# Side-chain fit in a minibinder against a Flavobacteriaceae toxin

The site on this Flavobacteriaceae toxin posed a problem of mixed chemistry. Aromatic and aliphatic side chains on its strands and loops lay among arginines and lysines, so a binder had to cover nonpolar surface while leaving the charged groups either paired or exposed to water.

Target sequence: MTYTLSLLARNDLSNIWEFTLEHWSSDQADKYIREIIEAIEKLCDNPQSGVDYSMVREGYGGIKVKSHMVFYRNAEGNKILIIRCATPKNGCQKQVGQITKFK

Starting design, a helical minibinder of 71 residues: NSLSEYLSKLLDEMEKKFEDVDASDPEEFDRIYEFIVKVLKKYSGNFSKEEVESVAEAMATIISDEQEQKQ

Structure prediction before any mutation:
């Protein structure tokens, strides 16, 4: 199974990188982006590992990576479309110290 | 069951409510998200804060994605 990043998801990752750079370092920002991509790749290897949002809309799911949720749906051709990588509005500030602990 | 039916129906209502709002615009996305959070909090007897936020983000995301699919 393979994946594609939507334009919105690419913008989300860029924003996450910039935020992490601004508050910590480029090494931390690169590491966090790498962790998100690795989580997506693991989802592709084990599609059943995601959080099931079919109760909201069939075919949609999510994976949690630290303080972010990666939203995706099933797409044609055994592909997963990554729609967004969203930051919880209130949770981001509370998890700042936890990000630095994952060096 | 009744939770899944409520959430699916709420999403249908939100899709219609925001059908003329560009959900891919960051400011509009935040507005949709915040509105759904307020609605879910009224029924939050069974929802943690984390659950409300993640379901609201999922709904806003689905609205955005379905608008793109209908282009």
């Amino acid at each position: 199974m393979t994946y594609t990043l939507s334009l919105l998801a690419r913008n989300d990752l860029s924003n996450i990188w910039e935020f992490t750079l601004e508050h910590w370092s480029s090494d931390q920002a690169d590491k966090y982006i790498r962790e998100i991509i690795e989580a997506i790749e693991k989802l592709c290897d084990n599609p059943q590992s995601g959080v099931d949002y079919s109760m909201v809309r069939e075919g949609y799911g999510g994976i949690k990576v630290k303080s972010h949720m990666v939203f995706y749906r099933n797409a044609e051709g055994n592909k997963i479309l990554i729609i967004r990588c969203a930051t919880p509005k209130n949770g981001c500030q509370k998890q700042v110290g936890q990000i630095t602990k994952f060096k | 069951n009744s939770l899944s039916e409520y959430l699916s129906k709420l999403l249908d209502e939100m899709e219609k409510k925001f059908e003329d709002v560009d959900a891919s615009d960051p400011e509009e996305f935040d507005r949709i998200y915040e509105f759904i959070v307020k609605v879910l909090k009224k029924y939050s007897g069974n929802f943690s804060k984390e659950e409300v936020e993640s379901v609201a983000e999922a709904m806003a995301t689905i609205i955005s994605d379905e608008q793109e699919q209908k282009q």

All structures and binding effects described here were computed, and none is an experimental finding. Each candidate was compared with the current lead, the best design up to that point.

## 1. S64I

The S64I swap in helix 3 was predicted to be strongly destabilizing for binding. Serine and isoleucine alike only grazed target Leu8, so local contacts did not explain the result. Further away, binder Ser4 and Leu7 lost their hold on target Met55 and Val56. The swap was discarded.

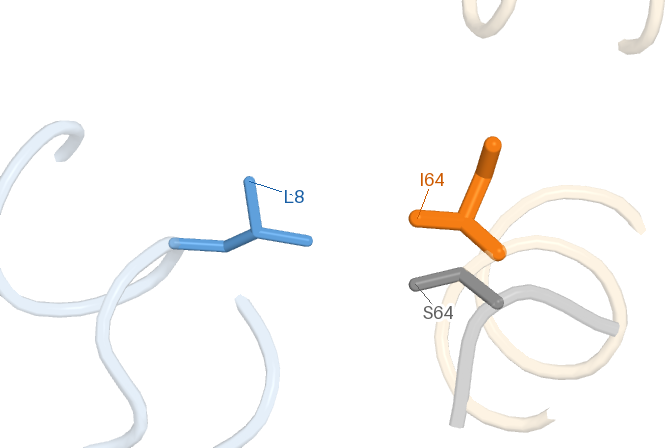
S64I beside target Leu8, with the old side chain in gray, the new one in orange and the target in blue. Throughout, dashed lines are the polar contacts of just the one model drawn; some don't hold up in repeat predictions, and the text doesn't count them.

## 2. L11A

With L11A in helix 1, predicted affinity was higher than that of the current lead. Leucine had rested against target Val56 and Arg57, which alanine scarcely reached. The smaller side chain may have let the helix settle differently, since binder Ser8 gained a backbone-to-backbone hydrogen bond with target Met55 as binder Ser4 lost its bond there. This candidate became the current lead.

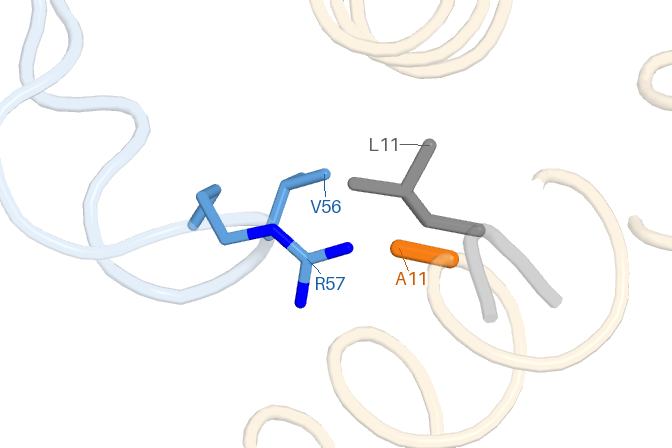
L11A with target Val56 and Arg57.

## 3. A58F

For A58F in helix 3, the computed binding outlook was strongly negative. Alanine had touched target Tyr53, while phenylalanine also reached Val56, Tyr60 and Phe71. However, the binder shifted and its Ser8 lost the backbone bond to target Met55, suggesting that the ring needed more room than was available. Alanine was retained.

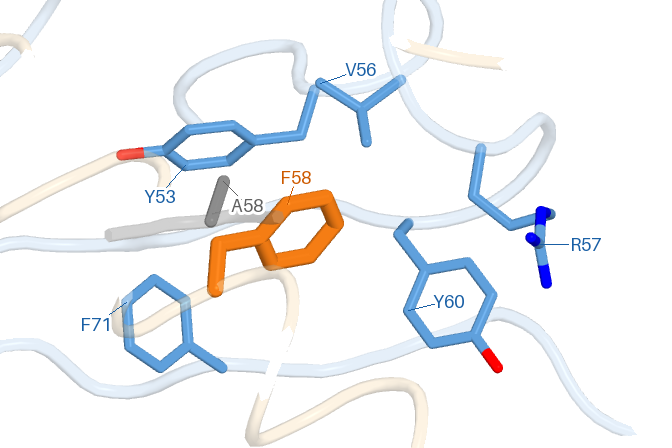
A58F among target Tyr53, Val56, Arg57, Tyr60 and Phe71.

## 4. A11E

The modelled outcome of A11E was a large loss of target engagement. Where alanine had made little contact, glutamate formed a salt bridge with target Arg57. The pose moved, binder Asp12 and Glu15 lost their bridges to that arginine, and binder Ser8 lost its backbone bond. The added acid probably competed with its neighbors and was not kept.

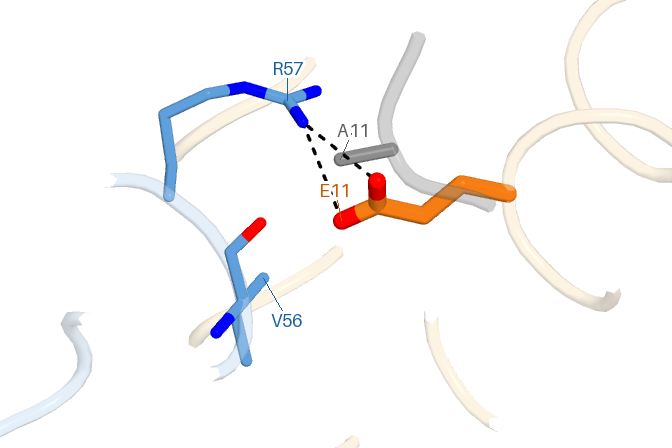
A11E with target Val56 and Arg57.

## 5. D30S

D30S in helix 2 amounted to a downgrade in predicted binding. Aspartate had formed a salt bridge with target Lys89, whereas serine found no lasting partner. Loss of the charge pair was a plausible cause, and aspartate stayed.

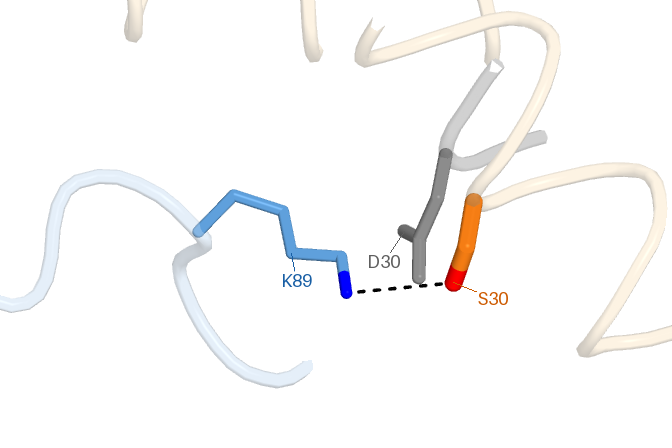
D30S beside target Lys89.

## 6. S4A

When it came to S4A in helix 1, expected binding stayed about where it was. Alanine lay against target Met55, which serine had only brushed in the current lead. This small nonpolar contact apparently added little, and the swap was not adopted.

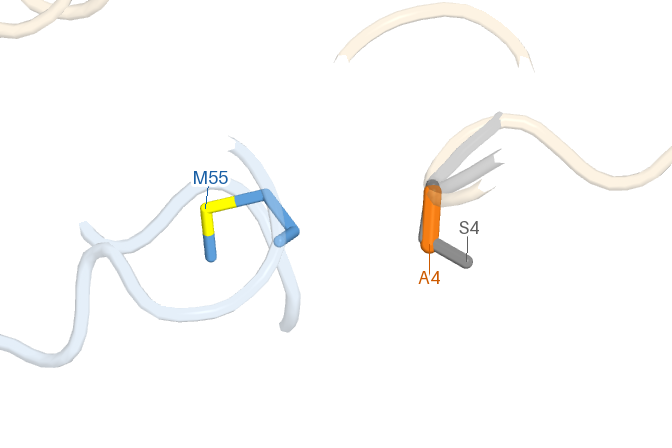
S4A near target Met55, with the old binder laid onto the new pose.

## 7. E57V

The E57V swap in helix 3 was predicted to be roughly neutral for binding. Valine preserved glutamate's contacts with target Phe71 and Pro88, but not Lys89. In a shifted pose, binder Phe29 and Tyr33 gained packing while binder Ser54 and Gln69 lost hydrogen bonds, perhaps an even exchange. The current lead stood.

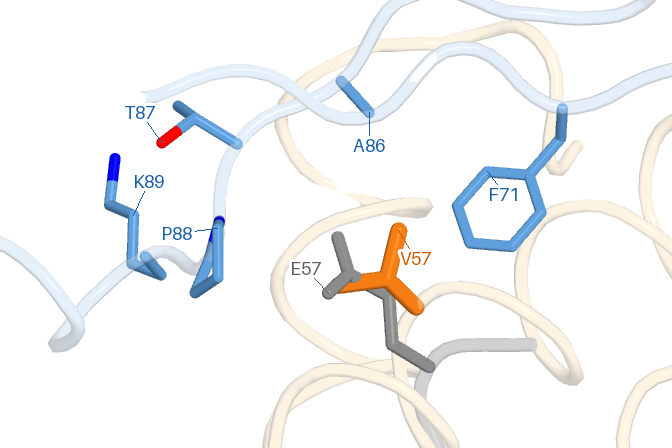
E57V with target Phe71, Ala86, Thr87, Pro88 and Lys89.

## 8. I62S

With I62S in helix 3, computed affinity was far lower than that of the current lead. Isoleucine had nestled against target Val56, Arg57 and Tyr60, but the serine candidate could not be placed reliably on the target. A small polar group presumably could not replace that hydrophobic packing, and the swap was rejected.

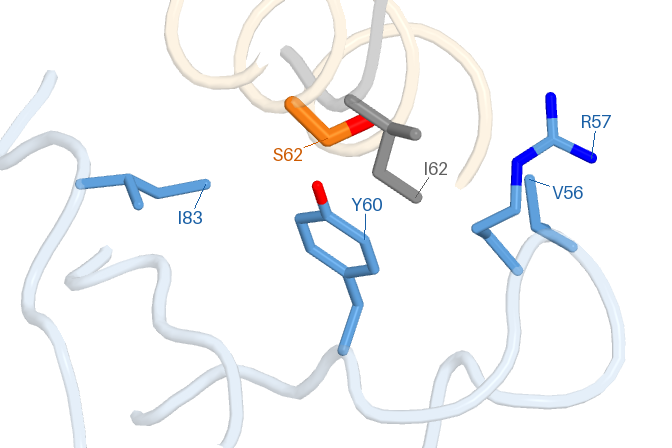
I62S laid onto the earlier design's pose, with target Val56, Arg57, Tyr60 and Ile83.

## 9. T61A

For T61A in helix 3, the predicted binding outlook was positive. Alanine kept threonine's contacts with target Phe71 and Arg84 while giving up Ile83. The binder shifted, its Leu7 regaining target Val56 and its Ser8 trading the bond with target Met55 for one with Arg57. Removing a branched, polar side chain may have eased the fit against the strands. This candidate became the current lead.

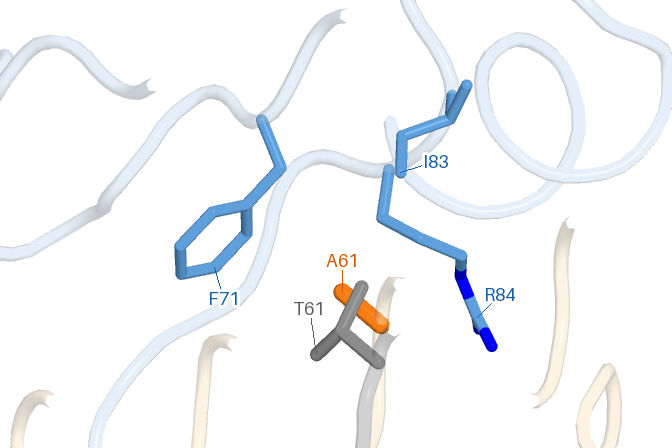
T61A with target Phe71, Ile83 and Arg84.

## 10. I62R

The computed outcome of I62R was a loss of engagement. Like isoleucine, arginine contacted target Val56, Arg57 and Tyr60, and it added a hydrogen bond to the Val56 backbone. The pose nevertheless moved, and a positive charge beside target Arg57 was probably a poor substitute for a compact hydrophobe. Isoleucine remained.

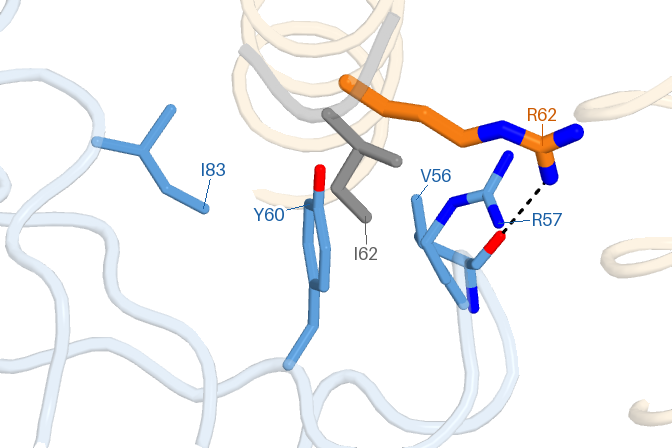
I62R among target Val56, Arg57, Tyr60 and Ile83.

## 11. A58P, E66Y and E68A

Together, A58P, E66Y and E68A in helix 3 were a downgrade to modelled binding. Proline kept alanine's contacts with target Tyr53 and Phe71, but E66Y removed a salt bridge to target Arg57 and E68A removed packing against target Leu8. Proline may also have strained the helix. No swap could be blamed individually, and none was kept.

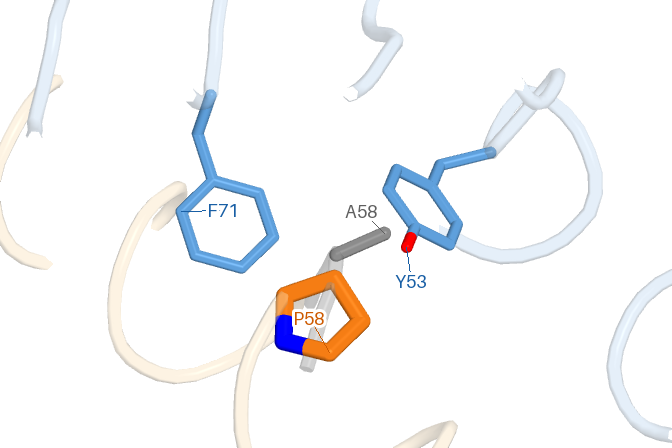
A58P with target Tyr53 and Phe71.

## 12. D12E, E57M and Q69R

With D12E in helix 1 and E57M and Q69R in helix 3, predicted binding got better. Methionine retained glutamate's contacts with target Met69 and Phe71 and extended to Ala86, Thr87 and Pro88, a surface plausibly suited to a flexible nonpolar chain. D12E gave up a salt bridge to target Arg57, while binder Glu15 regained one. Binder Arg69 preserved the hydrogen bond to target Tyr60 but lay against the like-charged Arg73. The swaps entered the current lead together, their separate contributions unresolved.

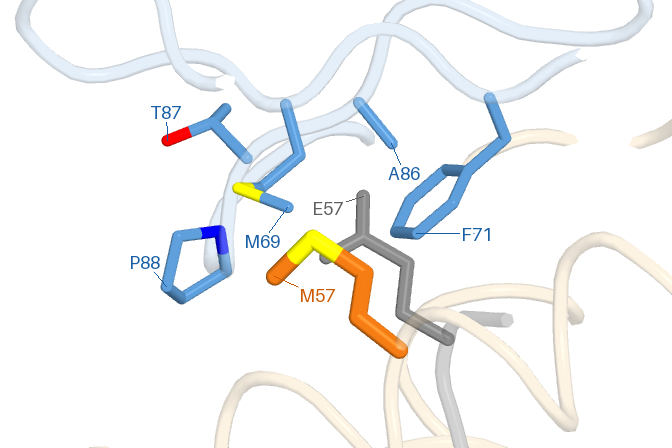
E57M with target Met69, Phe71, Ala86, Thr87 and Pro88.

## 13. D25L

The D25L swap, in the loop before helix 2, was computed to be about neutral for binding. Aspartate's salt bridge to target Lys94 disappeared, and leucine made no persistent contact. The bridge thus seemed dispensable, although the swap was not carried forward.

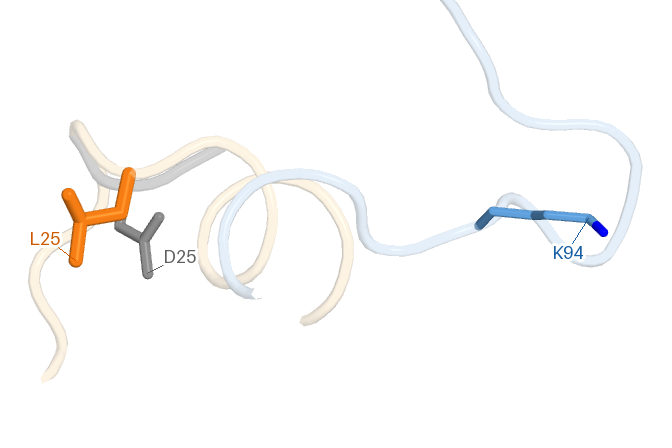
D25L beside target Lys94.

## 14. P26K

With P26K in helix 2, expected affinity was much the same as that of the current lead. Proline had leaned on target Asn90 and Lys94, whereas lysine merely skimmed Asn90. A new salt bridge between binder Glu50 and target Lys64 may have compensated. Proline was retained.

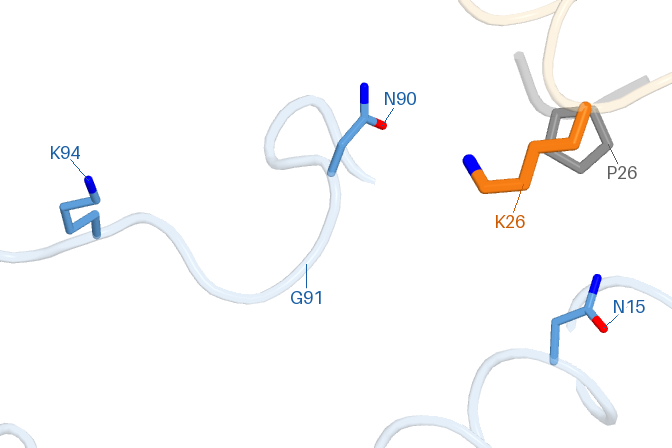
P26K with target Asn15, Asn90, Gly91 and Lys94.

## 15. M59I

For M59I in helix 3, the modelled binding outlook was essentially neutral. Isoleucine lost most of methionine's contact with target Val56, while binder Glu50 again paired with target Lys64. The lost packing was apparently minor or offset, and the current lead was unchanged.

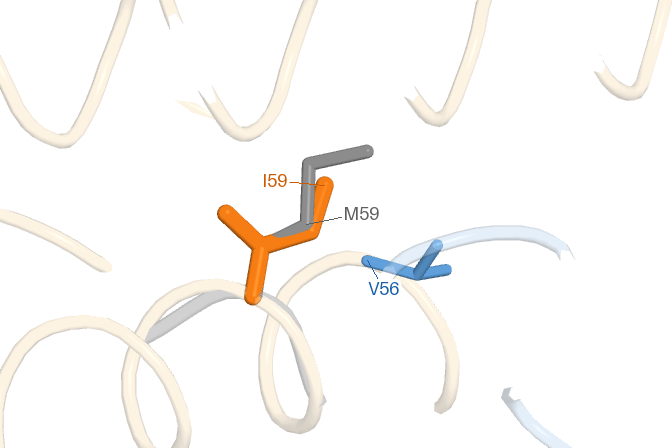
M59I beside target Val56.

## 16. D30L

The predicted outcome of D30L was no appreciable change in engagement. In the current lead, aspartate touched target Lys89 and hydrogen-bonded to Asn90 and Gly91, and leucine sustained none of this. Those polar contacts may have barely repaid the cost of shedding water. The swap was set aside.

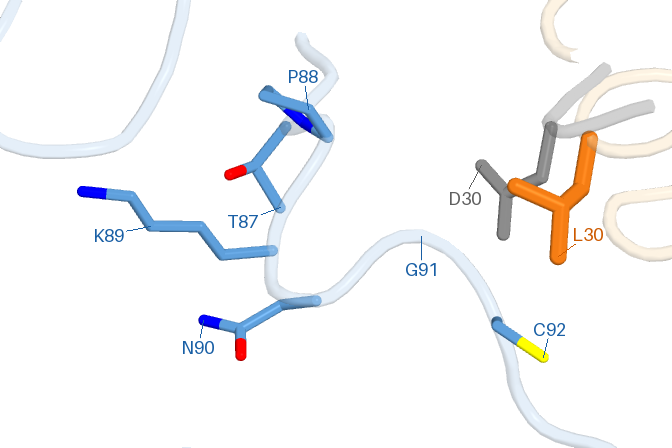
D30L along the target segment from Thr87 to Cys92.

## 17. Y33F, A61G and E66W

Combining Y33F in helix 2 with A61G and E66W in helix 3 was a downgrade to computed binding. Phenylalanine kept tyrosine's contact with target Pro88. Glycine lost alanine's packing against target Phe71 and Arg84 and may have loosened the helix, while tryptophan forfeited the salt bridge to target Arg57. The effects could not be separated, and the candidate was dropped.

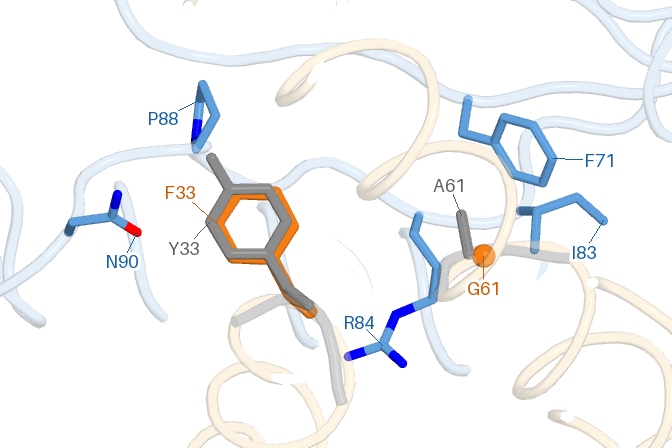
A61G and Y33F with target Phe71, Ile83, Arg84, Pro88 and Asn90.

## 18. D30Y

As for D30Y, predicted binding stayed roughly where it was. Tyrosine exchanged aspartate's contacts around target Asn90 for a hydrogen bond to the backbone of target Thr87 and packing against Cys92. The trade appeared even, and aspartate was kept.

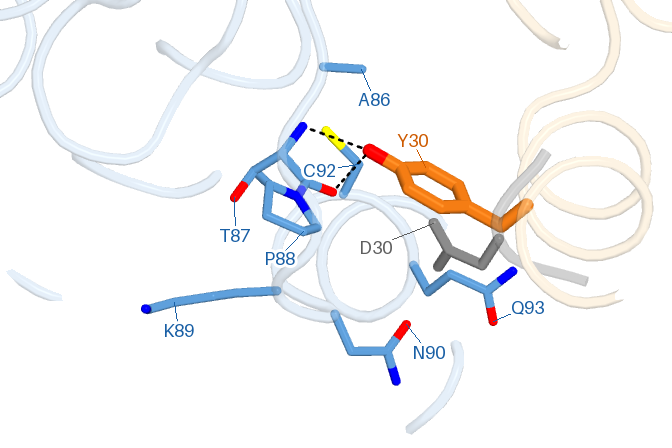
D30Y with target Ala86, Thr87, Pro88, Lys89, Asn90, Cys92 and Gln93.

## The final design and the preferences of the site

The best design overall was candidate 12, which carried L11A, D12E, E57M, T61A and Q69R. Its predicted binding was far better than that of the starting design, and its interface was modelled with confidence.

Final sequence: NSLSEYLSKLAEEMEKKFEDVDASDPEEFDRIYEFIVKVLKKYSGNFSKEEVESVAMAMAAIISDEQERKQ

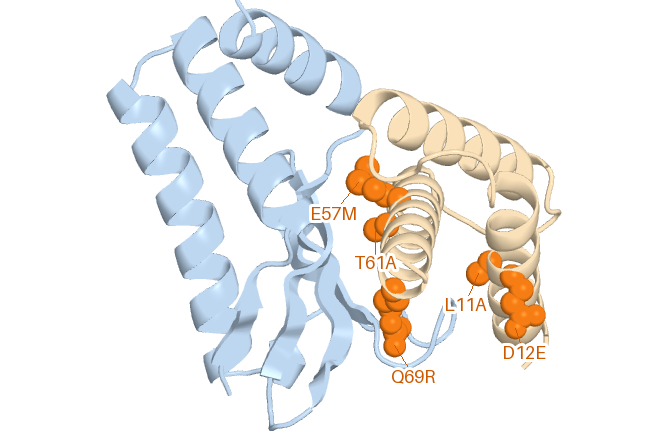
The final complex, with the target in pale blue, the binder in pale orange and side chains that differ from the start as orange spheres.

The predictions favored an interface centered on binder helix 3, with the hydrophobic Ile62 against target Val56, Arg57 and Tyr60. They favored alanine at binder positions 58 and 61, facing target Tyr53 and Phe71, and at position 11 in helix 1, beside target Val56. Methionine at binder position 57 extended the packing, although its benefit was never isolated.

Around this core, binder Glu15 and Glu66 paired with target Arg57, and binder Asp65 with target Arg73. Acids seemed appropriate there, though only Glu66 was varied, and never alone. Binder positions 4, 25, 26 and 59 tolerated the swaps tried. Binder position 30 was ambiguous, since serine was unfavorable in an earlier lead while leucine and tyrosine were neutral in a later one.

The predictions argued against serine or arginine at binder position 62, a bulky ring at 58, another acid at 11 and isoleucine at 64. Overall, they favored side chains matched to the available space and neighboring charge, and added contacts alone were a poor guide.